The target was the POU-specific domain-containing protein from Actinopterygii, in a form that may be one domain of it.

Target sequence: LKILKNDLEELEQFARTFKQRRIKLGFTQGDVGLAMGKLYGNDFSQTTISRFEALNLSFKNMCKLKPLLEKWLTDAGNHHKQLH

Starting antibody Fv, heavy chain (H:) and light chain (L:), each numbered sequentially along its own chain: VH: DVQLQESGPSLVKPSQTLSLTCSVTGDSIADDIWSWIRKFPGNRLEYMGYVDDEDNTFYNPSLKSRISITRDTSKNQYYLDLNSVTTEDTATYYCANTLKMYWGQGTLVTVSA VL: DIVLTQSPATLSVTPGNSVSLSCRASQSVDDYLHWYQQKSHESPRLLIKFATTLVSGIPSRFSGSGSGTDFTLSINSVETEDFGMYFCQQKRKPPFTFGGGTKLEIK

Modelled complex:
């Protein structure tokens, strides 16, 4: 129960944070979808990223995508930092 | 498009169990979190609880052990059981998607002798 | 449980005027505060999520502000279709409690 409560709040917080950081780094939803598709296959699209950010996917799919998007965001932030 | 529809008896006698069904069309319930919420006469809303994609539940402590929320993924339905009802359980009952915050149309249940 | 207190309980307004509705939480809910509209015989309709984010399809005359414990729903230039009940809900900590509501009615 406590673990599930924390996971739900963390998921919602990550979706908001991801959108904000994506925009700050200068990537469109399509850019992220293309990059994720290269890493993990054709299952990622602009529409998928849009739905993730809007919390418009199932809970299980949100949880499945979160670690992948978190890794991408970390990698993208490291490259941005290097260029500065 | 996703539609949620509550169904069940509109009248329940005190001490009985109130049992409701939420039928979901347009999407699968299997991978999501689903809530029950009720609105009392006088417009007070109470969050009752949820069931998740692994059959874990949260129940509002105000309902103690009277509440049970279950699901049947093969029928794409989830259920509310509320035991030992009193007239104070008279309310409009809503099912809702917890994360996306979509609600059903609601069903009025009256508890009366 | 986190208690949400909405004020005023009833708000009478002439169409065309602007109003603000208050929701105060008994402890911080950060920005996990959502606003709903409910008209007679309808299910609640989500207007604002996460305190300030306007839901797609909701008219831009609606806006939300606040964080922590004090939140405001604003309606700029109220239209006749806006009359009804307004509820806030926190989703910071289960149970995901609601405020007592504000009835917006024609003056």
């Amino acid at each position: 129960l406590k673990i599930l409560k924390n996971d739900l709040e963390e998921l919602e917080q990550f979706a908001r944070t991801f959108k904000q950081r994506r925009i700050k780094l200068g990537f469109t939803q399509g850019d992220v979808g293309l990059a994720m598709g290269k890493l993990y296959g054709n299952d990622f699209s602009q529409t998928t990223i849009s739905r993730f950010e809007a919390l418009n996917l199932s809970f299980k799919n949100m949880c499945k995508l979160k670690p992948l998007l978190e890794k991408w965001l970390t990698d993208a932030g490291n490259h941005h930092k290097q260029l500065h | 498009d996703v539609q949620l529809q509550e169904s069940g008896p509109s009248l329940v006698k005190p001490s009985q169990t109130l049992s409701l069904t939420c039928s979901v069309t347009g999407d699968s319930i299997a991978d999501d979190i689903w809530s029950w919420i009720r609105k009392f006469p006088g417009n007070r809303l109470e969050y009752m609880g949820y069931v998740d994609d692994e059959d874990n539940t949260f129940y509002n402590p105000s309902l103690k052990s009277r509440i049970s929320i279950t699901r049947d993924t093969s029928k794409n339905q989830y259920y509310l059981d509320l035991n030992s009802v009193t007239t104070e359980d008279t309310a409009t009952y809503y099912c809702a998607n917890t994360l996306k915050m979509y609600w059903g149309q609601g069903t009025l249940v009256t508890v009366s002798a | 449980d986190i208690v949400l207190t909405q004020s005023p309980a009833t708000l009478s307004v002439t169409p065309g005027n602007s109003v603000s509705l208050s929701c105060r939480a008994s402890q911080s809910v950060d920005d996990y505060l959502h606003w709903y509209q409910q008209k007679s015989h309808e299910s609640p309709r989500l207007l604002i999520k996460f305190a300030t984010t306007l839901v797609s399809g909701i008219p831009s005359r609606f806006s939300g502000s606040g964080s922590g414990t004090d939140f405001t729903l604003s309606i700029n230039s109220v239209e006749t279709e806006d009359f009804g009940m307004y509820f806030c809900q926190q989703k910071r900590k289960p149970p995901f409690t609601f405020g007592g509501g504000t009835k917006l009615e024609i003056k």

Every structure and every binding outcome below was computed; none was measured.

### Mutant 1: H:53 and L:32

Two replacements were made together: D to E at position H:53, in CDR-H2, and Y to E at position L:32, in CDR-L1. In the starting design H:D53 rested against the target's F59, while L:Y32 made only slight contact with the target's E9 and Q13.

With both replacements made, binding to the target was predicted to be poorer. The starting design remained the current lead. Neither glutamate could be placed reliably in the model. A likely contributor was charge, since L:E32 brought a negative side chain close to the target's own acidic E9, but the two changes were not separated.

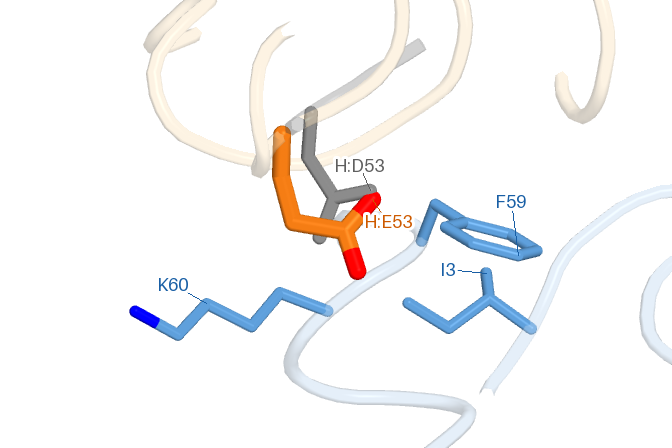
D to E at position H:53, with the old side chain in gray, the new one in orange and the target's I3, F59 and K60 in blue. In every panel, a dashed line is a polar contact in that particular model; the text counts only contacts that most of the models share.

### Mutant 2: H:99

The replacement was L to I at position H:99, in CDR-H3. H:L99 was a greasy contact in the middle of the interface, touching the target's E12 and L55.

When this replacement was applied to the binder, predicted binding went down, and the current lead was kept. The model gave no dependable position for the isoleucine. The two side chains are equal in size and equally nonpolar, so the difference probably lay in shape: isoleucine branches nearer the backbone and may have filled the same space less well.

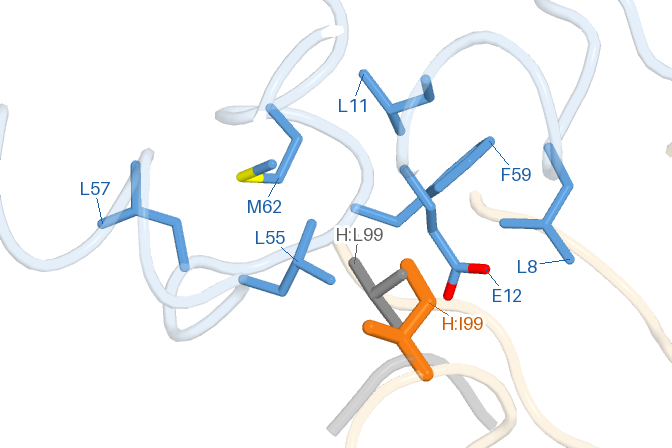
L to I at position H:99, shown with target residues including L8, E12, L55 and F59.

### Mutant 3: H:98

The replacement was T to Q at position H:98, next door in CDR-H3. H:T98 was a small side chain at the edge of the contact, only grazing the target's L8.

Binding to the target was what the computation examined for this mutant, and the result was a predicted loss relative to the current lead, which stayed unchanged. The glutamine had no reliable modelled position. With so little contact to begin with, the interface did not explain the loss; a longer polar side chain beside a leucine may simply have been a poor match.

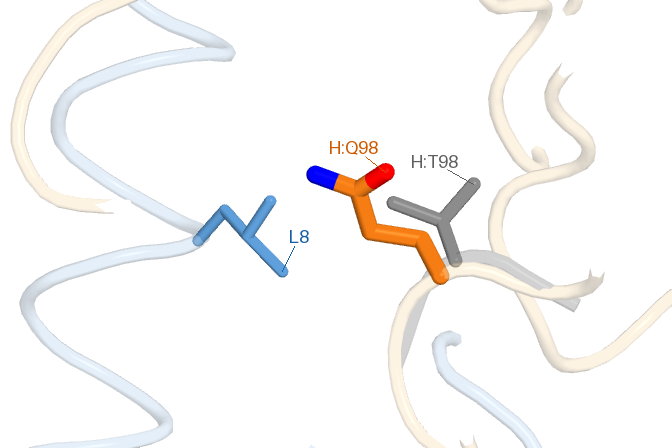
T to Q at position H:98, laid onto the earlier design's pose, with the target's L8.

### Mutant 4: H:31 and H:32

Two neighboring replacements in CDR-H1 were made together: D to Q at position H:31 and D to Q at position H:32. H:D31 formed a salt bridge with the target's K60, lay against it, and shared backbone-to-backbone hydrogen bonds with F59 and K60. The side chain of H:D32 hydrogen-bonded to the backbone of F59 and touched S58.

With both aspartates replaced, binding to the target was expected to be poorer. The current lead was again kept. Neither glutamine was placed with any certainty. The probable reason was lost charge: glutamine is polar but neutral, so it could not form a salt bridge with K60. How much each position contributed was left open.

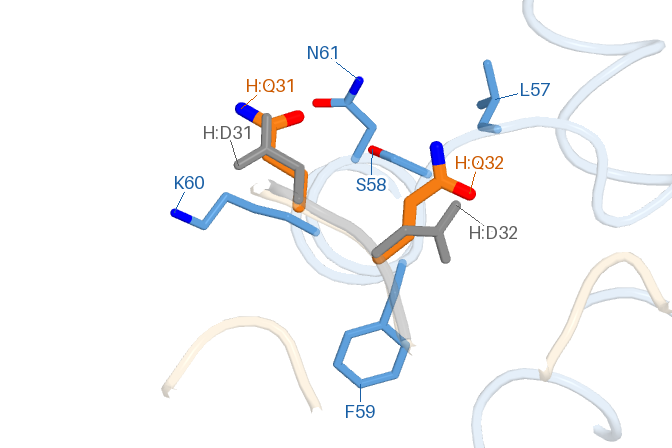
D to Q at positions H:31 and H:32, laid onto the earlier design's pose, with target residues including S58, F59 and K60.

### Mutant 5: L:92

The replacement was R to K at position L:92, in CDR-L3. L:R92 already formed a salt bridge with the target's E9.

When this replacement was applied, predicted binding went up, so L:K92 was carried forward in a new current lead. In the model the lysine kept the salt bridge and also lay against E9. Both side chains are positively charged, which suits an acidic partner; the closer contact may account for the preference for lysine, though the evidence for that was thin.

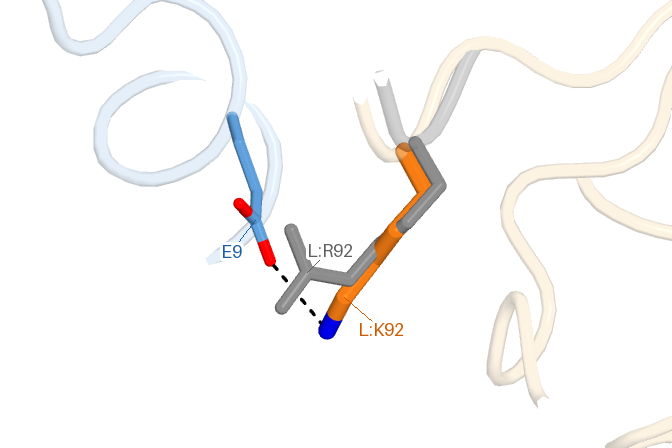
R to K at position L:92, with the target's E9.

### Mutant 6: H:99

The replacement was L to A at position H:99, returning to the CDR-H3 leucine that touched the target's E12 and L55.

Binding to the target was examined for this mutant, and the result was a large predicted loss against the current lead, which was retained. The alanine had no trustworthy modelled placement. Alanine is nonpolar but much smaller, so it probably left unfilled space where the leucine had been. The predicted loss was larger than with isoleucine, which at least kept the bulk.

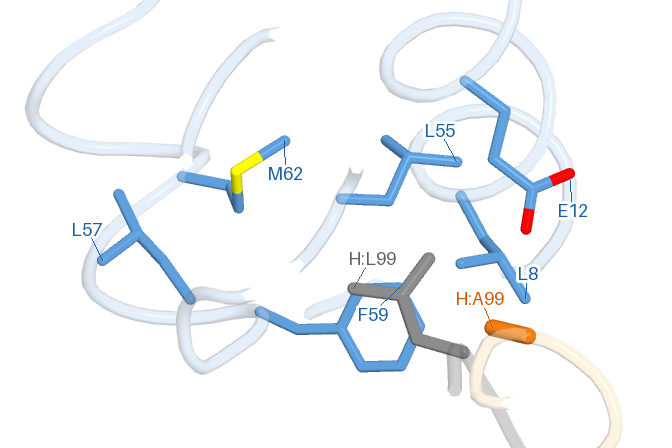
L to A at position H:99, with target residues including L8, E12, L55 and F59.

### Mutant 7: L:94

The replacement was P to H at position L:94, in CDR-L3. In the current lead L:P94 had no lasting contact with the target, although it had touched K5 in the starting design.

With histidine there, binding to the target was predicted to be better, and L:H94 joined L:K92 in the new current lead. The histidine lay against the target's K5 and E9. Elsewhere, H:Y50 now touched L8 and H:D52 touched F59, while H:D53 lost F59 and L:K92 lost its steady contacts with E9. The gain probably came from a larger, polar aromatic side chain reaching a surface that proline had left uncovered.

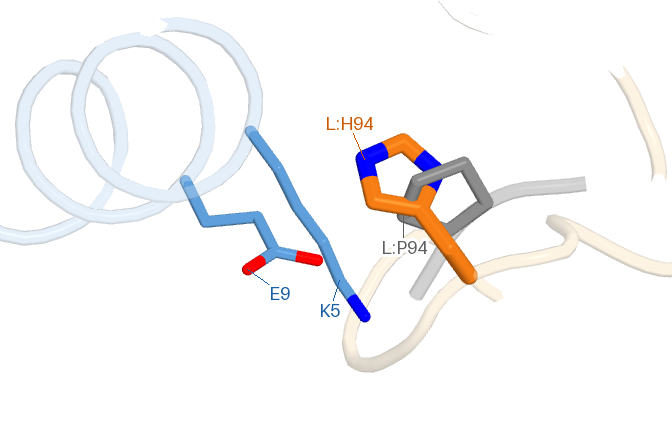
P to H at position L:94, with the target's K5 and E9.

### Mutant 8: H:31 and H:98

Two replacements were made together: D to F at position H:31 and T to Y at position H:98. H:D31 still held its salt bridge and backbone hydrogen bonds at the target's K60, and H:T98 still only brushed L8.

When both were applied to the binder, predicted binding went down by a wide margin, and the current lead stayed in place. Neither aromatic side chain was modelled with confidence. Phenylalanine carries no charge to pair with K60, which probably contributed, but the tyrosine's share could not be told apart.

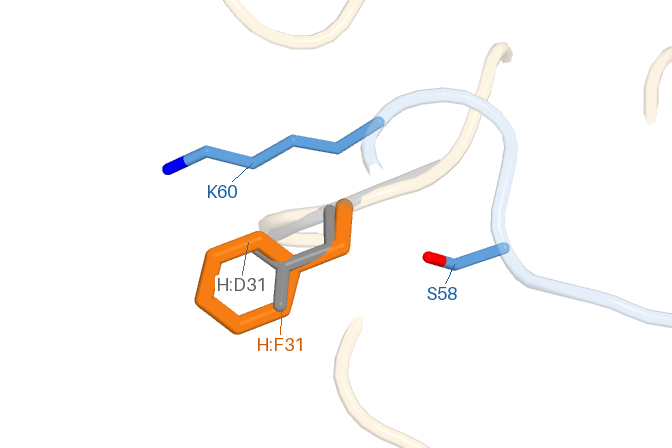
D to F at position H:31, laid onto the earlier design's pose, with the target's S58 and K60.

### Mutant 9: H:31 and H:56

Two replacements were made together: D to G at position H:31 and N to Q at position H:56, in CDR-H2. H:D31 made the same contacts with F59 and K60 as before, whereas H:N56 had no steady contact with the target.

Binding was examined for this double mutant, and the result was a predicted loss relative to the current lead, which was kept. H:G31 retained the backbone hydrogen bonds to F59 and K60 but lost the salt bridge, and H:Q56 still touched nothing steadily. L:K92 regained its salt bridge with E9, yet H:Y50, H:D52 and the side-chain hydrogen bond of H:K100 all lost contacts. The missing aspartate charge was the likeliest cause, as glycine has no side chain to offer K60.

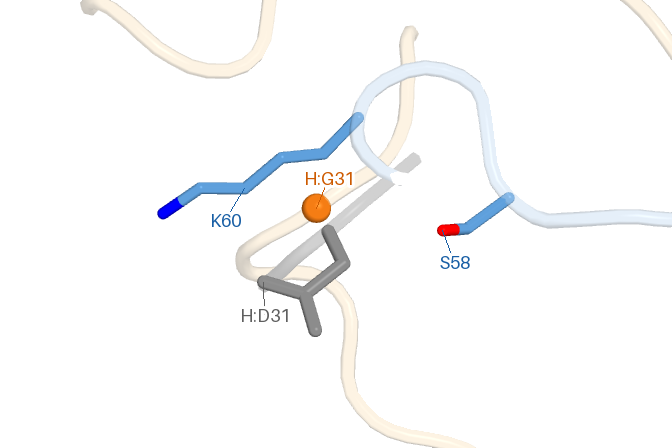
D to G at position H:31, with the target's S58 and K60.

### Mutant 10: L:49

The replacement was K to R at position L:49, a framework residue beside CDR-L2. The side chain of L:K49 hydrogen-bonded to the backbone of the target's A54.

With arginine there, binding to the target was predicted to be comparable, and the current lead kept its lysine. The arginine gave up the hydrogen bond to A54 and lay against L55 instead. One contact seems to have made up for the other, with the positive charge unchanged.

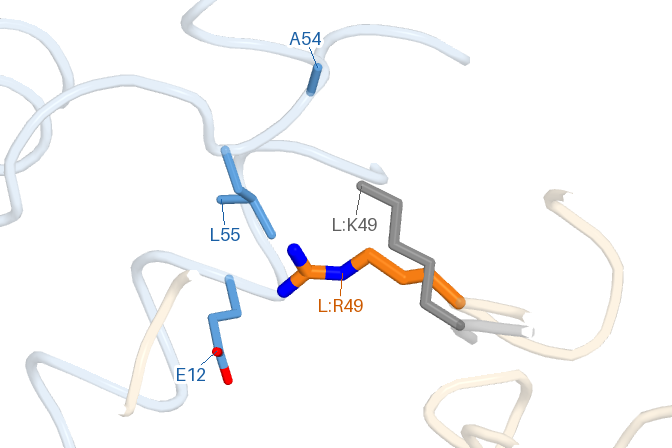
K to R at position L:49, with the target's E12, A54 and L55.

### Mutant 11: H:50

The replacement was Y to T at position H:50, in CDR-H2. In the current lead H:Y50 lay against the target's L8.

When this replacement was applied, predicted binding went down sharply, and the tyrosine was kept. The threonine could not be placed dependably. It is much smaller and has no aromatic ring, so it probably could not cover the nonpolar surface that the tyrosine had reached.

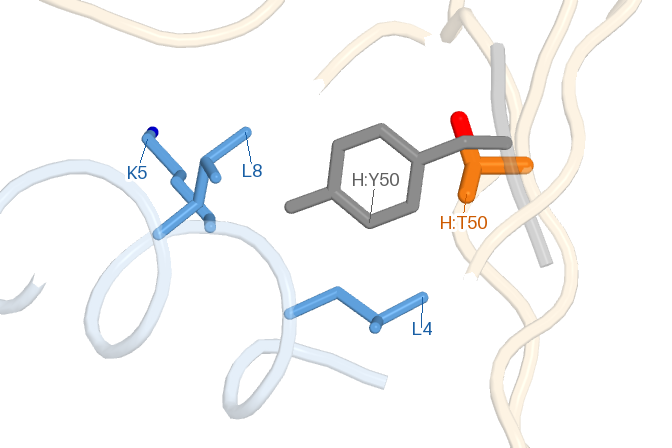
Y to T at position H:50, with the target's L4, K5 and L8.

### Mutant 12: H:52 and H:100

Two replacements were made together: D to E at position H:52, in CDR-H2, and K to R at position H:100, in CDR-H3. H:D52 touched the target's F59. H:K100 lay against N56, and its side chain hydrogen-bonded to the backbone of L57.

Binding was examined for this pair, and the result was a large predicted loss relative to the current lead, which was unchanged. Neither new side chain had a reliable modelled position. Both replacements preserved charge, so side-chain size and shape were the likelier problem, though which position mattered more was not resolved.

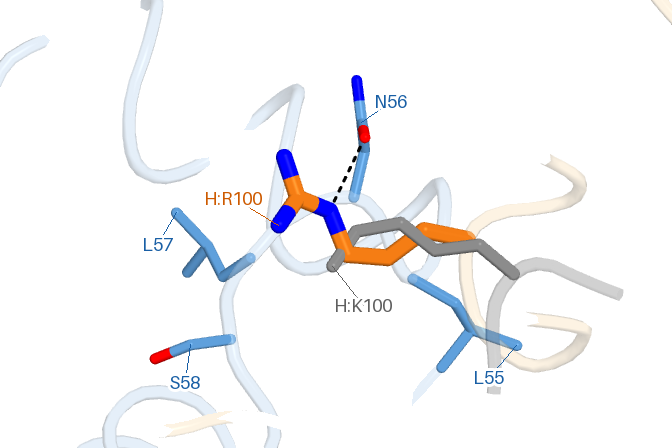
K to R at position H:100, with the target's L55, N56, L57 and S58.

### Mutant 13: L:52

The replacement was T to N at position L:52, in CDR-L2. L:T52 sat at the margin, with only a faint contact to the target's R16.

With asparagine there, binding to the target was predicted to be comparable, and the current lead kept its threonine. The asparagine made the same faint contact with R16. One small polar side chain had taken the place of another where little depended on it.

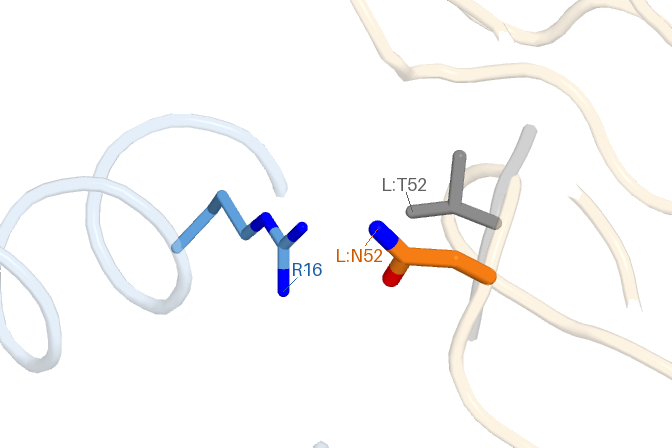
T to N at position L:52, with the target's R16.

### Mutant 14: H:53 and L:32

Two replacements were made together: D to Y at position H:53 and Y to N at position L:32. In the current lead H:D53 touched the target's K60 and L:Y32 touched Q13.

When both were applied to the binder, predicted binding went up by a wide margin, and H:Y53 and L:N32 were carried forward with L:K92 and L:H94. H:Y53 now covered both F59 and K60, L:N32 hydrogen-bonded to E12, and H:L99 gained contact with F59, while H:Y50 lost L8. A broad aromatic side chain probably suited F59 better than a small acidic one, but the gain belonged to the pair.

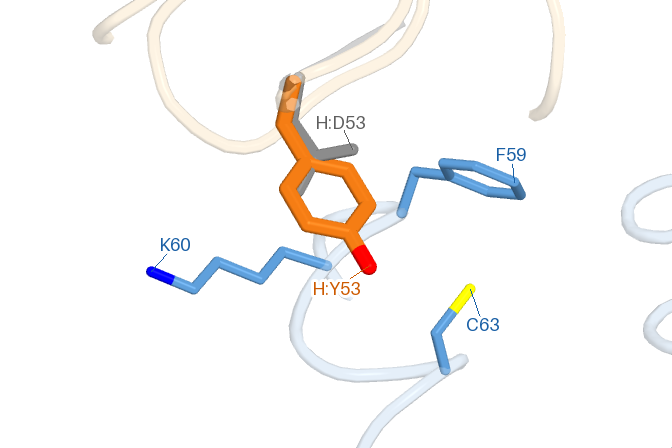
D to Y at position H:53, with the target's F59, K60 and C63.

### Mutant 15: H:53 and L:92

Two replacements were made together: Y to F at position H:53 and K to I at position L:92. H:Y53 lay across the target's F59 and K60, and L:K92 had only a weak contact with E9.

Binding was examined for this double mutant, and the result was a large predicted loss relative to the current lead, which was retained. Neither side chain was placed reliably. Each replacement removed a polar feature, the tyrosine's hydroxyl and the lysine's charge, and either loss could have contributed.

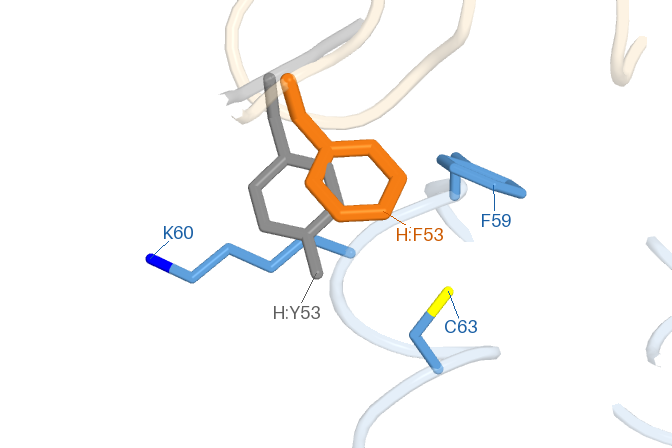
Y to F at position H:53, laid onto the earlier design's pose, with the target's F59, K60 and C63.

### The best design

The best design overall was the lead from mutant 14, carrying H:D53Y, L:Y32N, L:R92K and L:P94H. It was predicted to bind far better than the starting design, though its modelled interface was only moderately certain.

Best design, heavy and light chains: VH: DVQLQESGPSLVKPSQTLSLTCSVTGDSIADDIWSWIRKFPGNRLEYMGYVDYEDNTFYNPSLKSRISITRDTSKNQYYLDLNSVTTEDTATYYCANTLKMYWGQGTLVTVSA VL: DIVLTQSPATLSVTPGNSVSLSCRASQSVDDNLHWYQQKSHESPRLLIKFATTLVSGIPSRFSGSGSGTDFTLSINSVETEDFGMYFCQQKKKHPFTFGGGTKLEIK

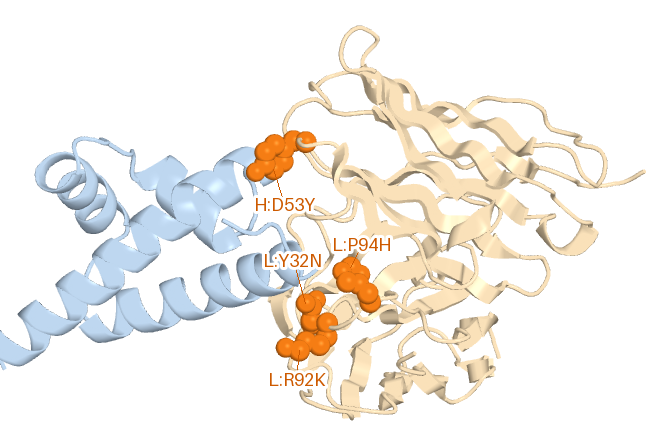
The whole final complex, with the target in pale blue, the binder in pale orange and the side chains that differ from the start as orange spheres.

### What this target wants from a binder

The predictions favored a nonpolar center with charged and polar contacts around it. H:99 wanted leucine: isoleucine was poorer and alanine much poorer. H:50 wanted a large aromatic side chain, and threonine should be avoided there. H:53 did best as tyrosine over F59 and K60, although its gain came together with asparagine at L:32, and its loss as phenylalanine came together with a change at L:92.

Around K60, the predictions favored aspartate at H:31. Glutamine, phenylalanine and glycine all accompanied losses, each alongside a second change. H:D32, H:D52 and H:K100 were also best left alone, though they were only tested in pairs.

Facing the acidic E9 and E12, positive or neutral polar side chains looked suitable: lysine at L:92, and probably asparagine at L:32, where glutamate is best avoided. Histidine at L:94 was favored over proline. L:49 tolerated lysine or arginine, and L:52 threonine or asparagine, so neither offered much to gain from those swaps. H:98 was less forgiving than its slight contact suggested, and its threonine is best kept.